The binder in these designs, a nanobody, covers a patch of a bacterial MIP18 family-like domain-containing protein. The patch runs from one face of the first helix, across a short helical turn and its flanking loops, to the start of a strand.

Target sequence: MELKEKVAQALTQVIDPETSLDVMRMRLVTDLNVTDDGVVSLTFIPSSPVCPLGFQLAISIQEAIKRVEGVKDIKIDVKNFVYAEQVKMALEQNK

Starting nanobody, 119 residues: QVQLAETGGGLVQPGGARTLSCAASESISNFFFMGWYRQAPGKPRELVAEILITGTAYYGDSLKGRFTISRDNAANTVNLQMNNLAPEDTALYYCNAERWKTGREREYWGQGTQVTVSS

Computed backbone of the complex, before any changes:
Amino acid sequence: MELKEKVAQALTQVIDPETSLDVMRMRLVTDLNVTDDGVVSLTFIPSSPVCPLGFQLAISIQEAIKRVEGVKDIKIDVKNFVYAEQVKMALEQNK
Amino acid sequence: QVQLAETGGGLVQPGGARTLSCAASESISNFFFMGWYRQAPGKPRELVAEILITGTAYYGDSLKGRFTISRDNAANTVNLQMNNLAPEDTALYYCNAERWKTGREREYWGQGTQVTVSS
Repeated sequence: MELKEKVAQALTQVIDPETSLDVMRMRLVTDLNVTDDGVVSLTFIPSSPVCPLGFQLAISIQEAIKRVEGVKDIKIDVKNFVYAEQVKMALEQNK
Repeated sequence: QVQLAETGGGLVQPGGARTLSCAASESISNFFFMGWYRQAPGKPRELVAEILITGTAYYGDSLKGRFTISRDNAANTVNLQMNNLAPEDTALYYCNAERWKTGREREYWGQGTQVTVSS
């Protein structure tokens, strides 16, 4: 299994507690790319601009990717969320 | 422009089986999700099954257990095995594909293939 597929598989384990569906099925993760160097990039789009789980889900996504062997760096953009900049700052701190 | 071509439709007896196949004009590894939807006359289109690039499959609630979706990377197809077909499974079956990106040109549909289960 290639690294990008391992990352996608890991993300199927991140469950939104409000829906009980994984973030991939919900299409909350878009633009997923994994370079040969192990750099993972993606865009997180919460289900609403005021999603109360926006921070929690973003951190859970990052943590799931961190556990994948071969990942060297993680770049998560956040769109359509009122606290997008704050989430991106928290993700940098949590690296 | 991505093209999706469905094959495998036709007339089938109750209790019978059918495999639908969806071929894509580019590598199926370019799509994050591929899947099958169906629409019977006068009914809304409904999800039958979808499969993530990893092979993880998701099924519509009423169809679990009789239908199996799979990816065949060598043949570049996504296939739907349908077993124990009944007249209520009569519908136009559509292949669908979604890319890794958001936007208008990120979702593609086939023209559909008719499956008709005789009553």

The target's helices contribute Lys4, Glu5, Ala8, Gln9, Thr12, Met24 and Arg25, its loops Asp22, Arg27, Asp31 and Leu32, and the strand Asn33. Both chains are numbered sequentially, so nanobody positions follow no antibody numbering scheme. All structures and effects on binding come from a computer model, and none has been measured.

## Positions 50 and 58

The starting nanobody has no reliable pose on the target, so no contacts can be assigned to its CDR2 residues Glu50 and Tyr58. What does E50R+Y58F do?

Predicted affinity falls, and the starting sequence remains the current lead. The variant cannot be placed reliably either, so the structures do not show whether the charge reversal or the missing hydroxyl is responsible.

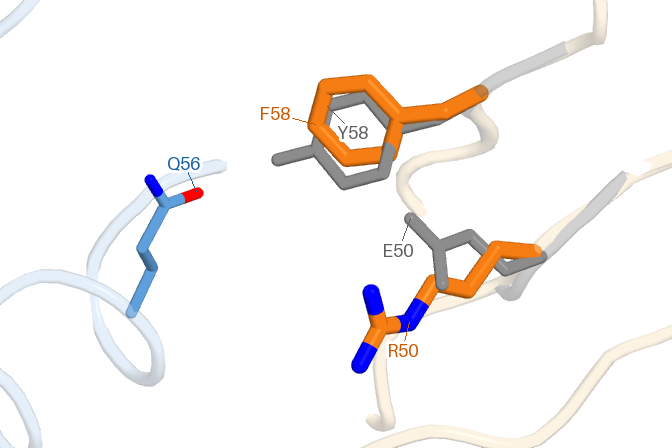
E50R+Y58F near target Gln56, with the old binder laid onto the new pose; in the close-ups, old side chains are gray, new ones orange and target residues blue. Dashes in these pictures mark polar contacts in a single prediction; the discussion ignores those that don't recur across predictions.

## Position 101

Lys101 in the binder's CDR3 likewise has no defined partner. How does K101A fare?

It is favored by the calculation and becomes the current lead. The nanobody now takes a defined pose, although Ala101 makes no consistent contact of its own. The gain may come from removing a long, positive side chain from the neighborhood of target Arg27.

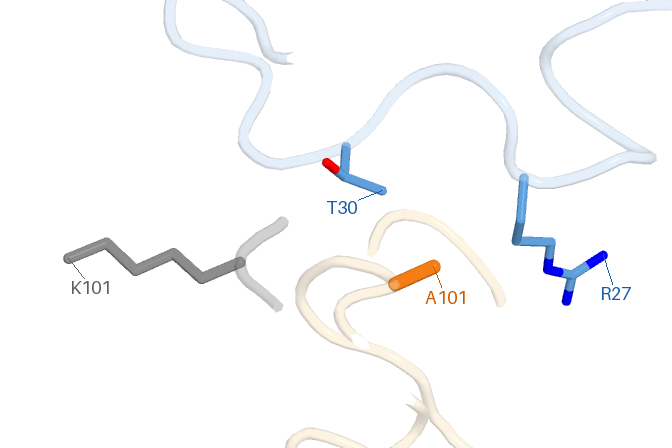
K101A with target Arg27 and Thr30, the old binder laid onto the new pose.

## Position 58

In the current lead, binder Tyr58 hydrogen-bonds to target Asp22 and rests against Asp22 and Arg25. What follows from Y58A?

The mutation is predicted to be deleterious and is dropped. The model no longer settles on a pose. Alanine has neither the hydroxyl nor the broad ring, so it probably gives up both a polar anchor and a packing surface.

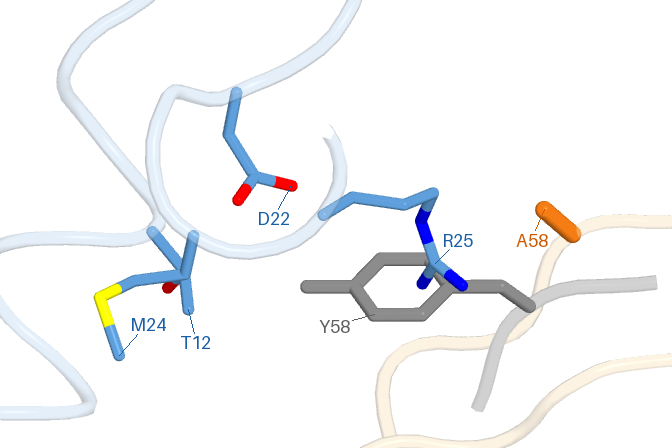
Y58A with target Thr12, Asp22, Met24 and Arg25.

## Positions 54 and 100

Binder Thr54 in CDR2 lies against Ala8 and Gln9 of the target's helix, and Trp100 in CDR3 against target Leu32. What is the effect of T54S+W100F?

Predicted affinity rises sharply, and both mutations enter the current lead. Ser54 and Phe100 keep their predecessors' partners. Elsewhere, the backbone of binder Ser29 gains a hydrogen bond to target Lys4, binder Leu52 reaches Ala8, and binder Phe32 moves from Met24 to Ala8. Smaller side chains may let the loops sit closer to the helix, but this design cannot divide the credit between them.

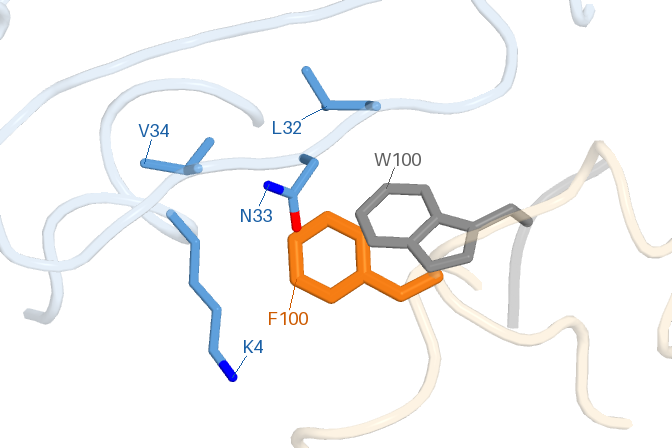
W100F with target Lys4, Leu32, Asn33 and Val34, the old binder laid onto the new pose.

## Position 32

The binder's CDR1 residue Phe32 now touches target Ala8 and Leu32. What happens with F32L?

This design is superior by the score and takes over as the current lead. The new leucine sits against target Met24 and Leu32. Binder Ala101 also meets target Asp31 and forms a backbone-to-backbone hydrogen bond with target Leu32. Leucine seems to fit this hydrophobic spot better than a rigid ring, leaving room for CDR3 to approach.

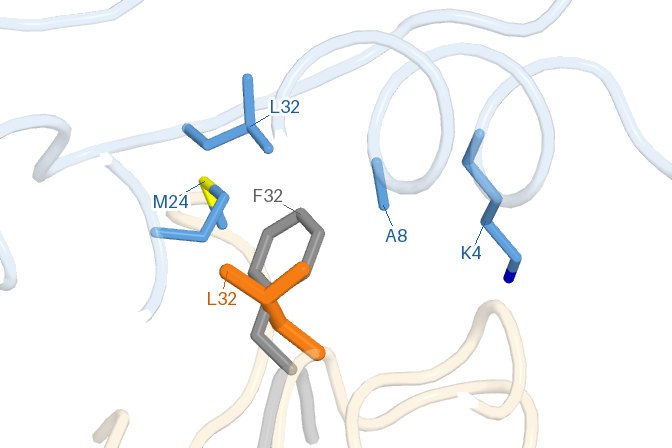
F32L with target Lys4, Ala8, Met24 and Leu32.

## Position 33

Next along CDR1, binder Phe33 leans on target Met24 and Arg27. What does the calculation make of F33G?

It is strongly disfavored and is not kept. Gly33 has no lasting contact, and the nanobody shifts. Binder Leu32 leaves target Met24 and Leu32 for Arg27, while binder Leu52 loses Ala8. The binder's Arg71 and Asn73 gain a salt bridge and a hydrogen bond, respectively, to target Glu5. These evidently do not replace the ring's hydrophobic packing, and glycine may also loosen the loop.

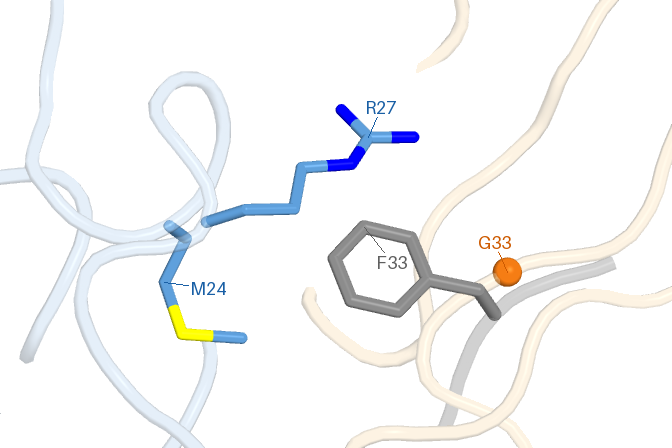
F33G with target Met24 and Arg27.

## Position 54

Binder Ser54 sits against target Ala8 and Gln9. How does S54W compare?

Predicted affinity drops steeply, so serine stays. No dependable pose is found. This position faces the side of the helix at close range, and there is probably no space for an indole ring.

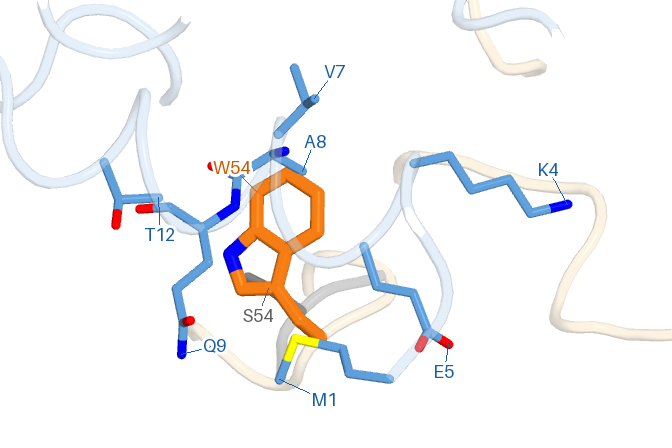
S54W laid onto the earlier design's pose, with target Met1, Lys4, Glu5, Val7, Ala8, Gln9 and Thr12.

## Another look at position 33

Binder Phe33 contacts both the hydrophobic Met24 and the positive Arg27 of the target. What comes of F33E?

The variant is far inferior by the score, and the current lead stands. It has no well-defined pose. Glutamate could in principle pair with Arg27, but it is a poor partner for methionine, and the loss of the aromatic face likely outweighs any attraction.

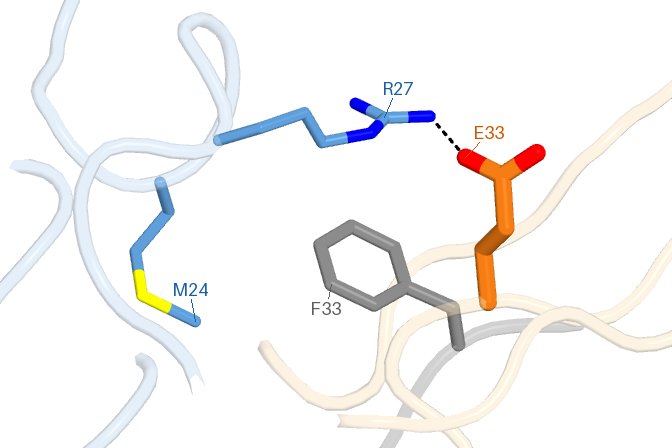
F33E with target Met24 and Arg27.

## Positions 33 and 102

While binder Phe33 rests on target Met24 and Arg27, Thr102 in CDR3 only grazes target Asn33. Where does F33V+T102V lead?

The pair is predicted to be highly deleterious and is discarded. The model cannot place this variant with confidence. Given the glycine and glutamate results, the missing ring is the likelier cause, since valine is hydrophobic but short. A contribution from T102V cannot be excluded.

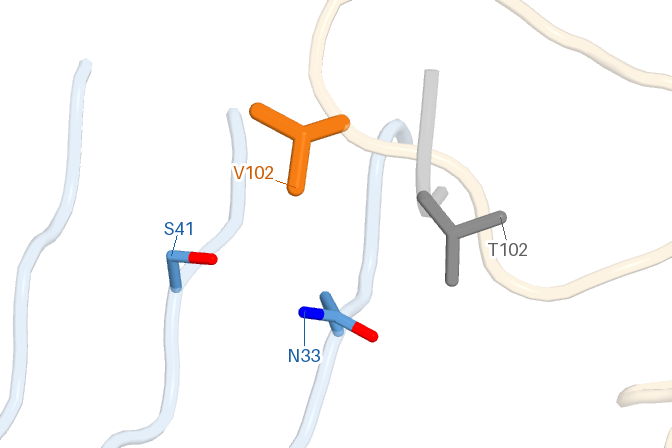
T102V laid onto the earlier design's pose, with target Asn33 and Ser41.

## Position 53

Ile53 in the binder's CDR2 lies along target Lys4 and Glu5. What is predicted for I53W?

The calculation disfavors it heavily, and isoleucine is retained. The defined pose disappears. Isoleucine presumably fits closely against the nonpolar stems of these two charged residues, in a space that does not suit tryptophan's shape.

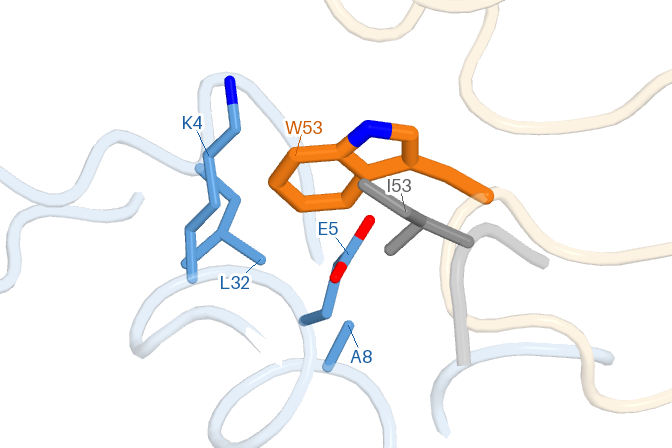
I53W with target Lys4, Glu5, Ala8 and Leu32.

## Position 59

Binder Tyr59 hydrogen-bonds to target Arg25 through its backbone. Does Y59R alter the picture?

It is predicted to be neutral, and the current lead keeps tyrosine. Arg59 makes the same hydrogen bond, as expected of a contact that does not use the side chain.

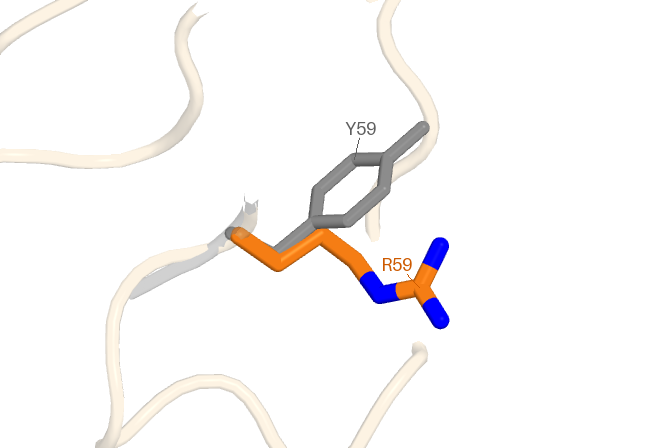
Y59R, with no target residue close enough to be drawn.

## Another look at position 59

With the same backbone bond from binder Tyr59 to target Arg25 as the reference, how does Y59Q do?

Predicted affinity is essentially unchanged, and the mutation is not carried forward. Gln59 preserves the bond, and binder Asp61 gains a salt bridge to Arg25. That pair brings no evident benefit, perhaps because water competes for charges at the edge of an interface.

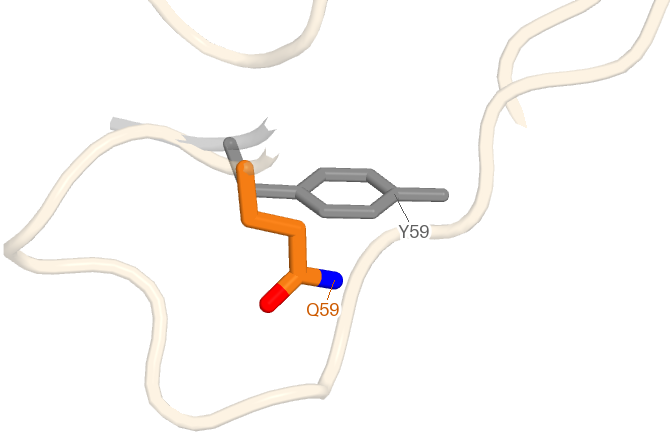
Y59Q, with no target residue near enough to appear.

## Another look at position 32

Binder Leu32 nestles against the target's Met24 and Leu32. What does L32D bring?

Predicted affinity falls, so leucine stays. Asp32 forms a salt bridge with target Lys4, and the pose shifts. Binder Ser29, Ile53 and Phe100 all lose Lys4. Phe100 picks up target Arg27 and Thr30, and the backbone of binder Thr102 bonds to Asp31. The new charge pair appears to cost both the hydrophobic packing and the arrangement around Lys4.

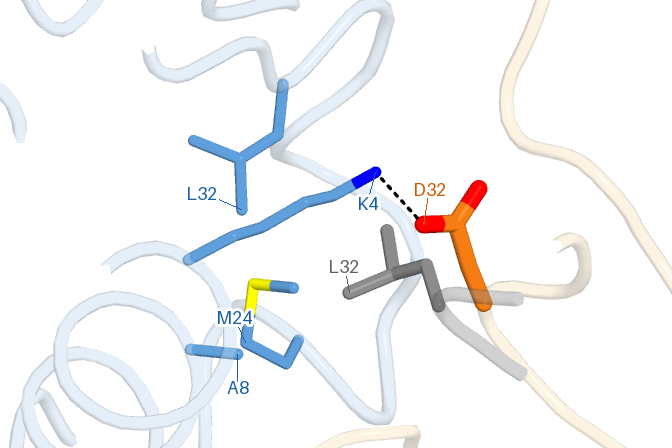
L32D with target Lys4, Ala8, Met24 and Leu32.

## Position 98

Glu98 in the binder's CDR3 forms a salt bridge with target Arg27. What is the result of E98F?

The design is inferior by the score and is set aside. Phe98 finds no stable partner. Three other binder contacts also go: Phe33 with Met24, Leu52 with Ala8, and the backbone bond from Tyr59 to Arg25. The salt bridge therefore seems to help position the wider interface.

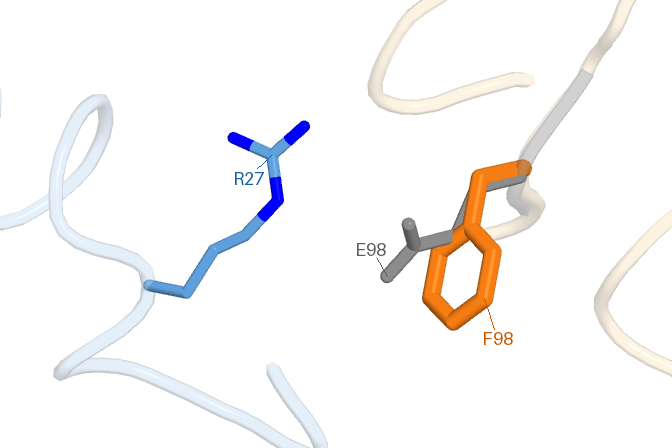
E98F with target Arg27.

## Another look at position 53

Binder Ile53 touches target Lys4 and Glu5. What happens when I53L swaps it for its isomer?

Predicted affinity falls a long way, and the current lead is unchanged. Leu53 touches the same two residues, and binder Phe100 gains a backbone-to-backbone bond with Asp31. However, binder Leu32 and Ala101 lose their packing and backbone bond, respectively, with target Leu32, and Phe33 loses Met24. Moving the branch point may disturb how the loops sit together, though the contacts only partly explain so large a drop.

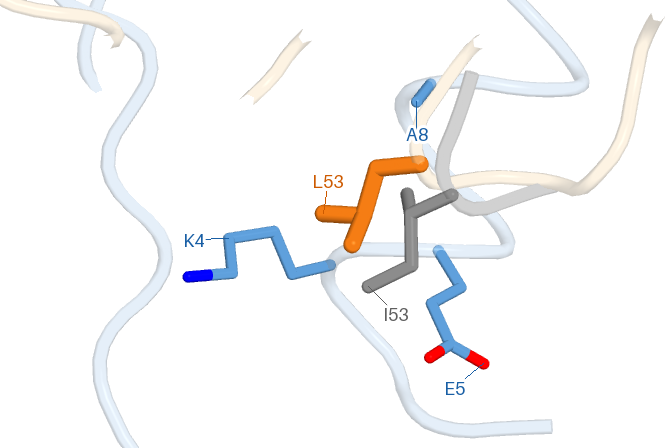
I53L with target Lys4, Glu5 and Ala8.

## Positions 29 and 52

The backbone of binder Ser29 bonds to target Lys4, and binder Leu52 contacts Ala8 and Met24. How does S29D+L52V turn out?

The calculation has no real preference, and neither mutation is adopted. Asp29 keeps the backbone bond but brings a negative charge near target Glu5, while Val52 touches Thr12 in place of leucine's partners. Both changes may be mild, or their effects may cancel.

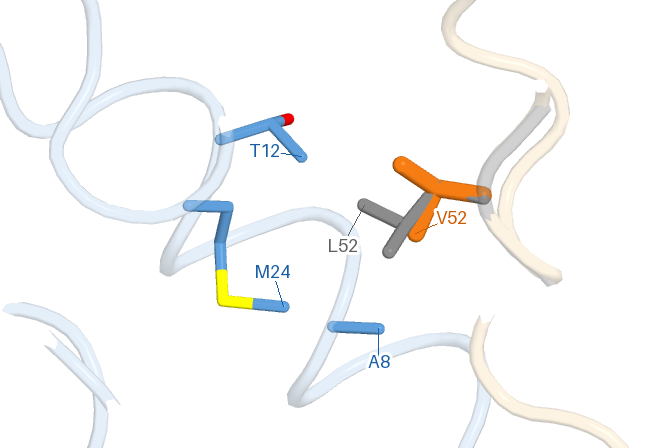
L52V with target Ala8, Thr12 and Met24.

## Position 100

Binder Phe100 rests against target Lys4 and Leu32. What does F100W, which restores the starting residue, do in this setting?

It is disfavored by the calculation, so phenylalanine remains. Trp100 keeps both partners and also reaches target Asn33 and Val34, so touching more residues need not mean fitting better. The result suggests that W100F supplied at least part of the earlier gain from T54S+W100F.

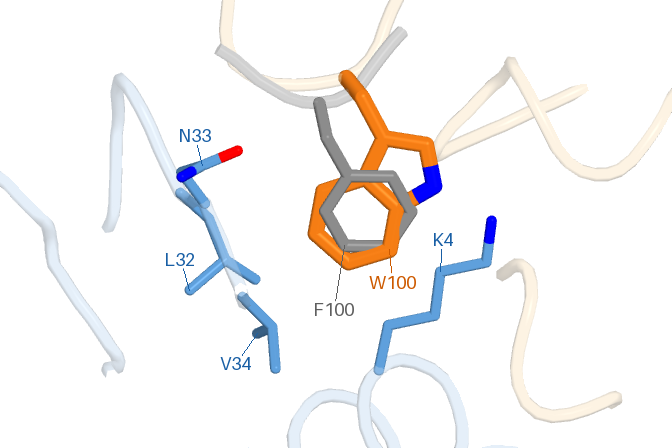
F100W with target Lys4, Leu32, Asn33 and Val34.

## What this target wants

The best design overall carries F32L+T54S+W100F+K101A. It is far superior to the start by the score, and its interface is modelled with confidence.

Final sequence: QVQLAETGGGLVQPGGARTLSCAASESISNFLFMGWYRQAPGKPRELVAEILISGTAYYGDSLKGRFTISRDNAANTVNLQMNNLAPEDTALYYCNAERFATGREREYWGQGTQVTVSS

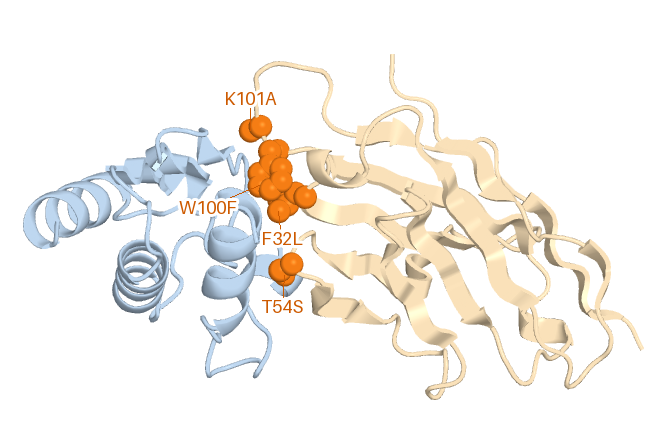
The whole final complex, with the target pale blue, the binder pale orange and the side chains that differ from the start as orange spheres.

The predictions favor a closely fitted hydrophobic center over target Met24 and Leu32. On the binder, that means leucine at 32, the aromatic ring of Phe33, and phenylalanine over tryptophan at 100. Against the first helix, they favor isoleucine specifically at 53 and a small side chain at 54, with Leu52 and Thr56 packing alongside. Alanine is preferred to lysine at 101, where the backbone pairs with that of target Leu32.

Polar contacts surround this center. Binder Tyr58 bonds to target Asp22 and Glu98 pairs with Arg27, and replacing either lowers predicted affinity. Binder Glu50 also pairs with Arg27, and Arg106 with Asp31, though neither was changed alone. Positions 29 and 59 bond through their backbones, and 59 accepts quite different side chains.

The calculations argue against tryptophan at 53 or 54, removing the ring at 33, and acidic residues at 32 or 33. On this surface, a new salt bridge or extra contact is not predicted to make up for disturbed central packing.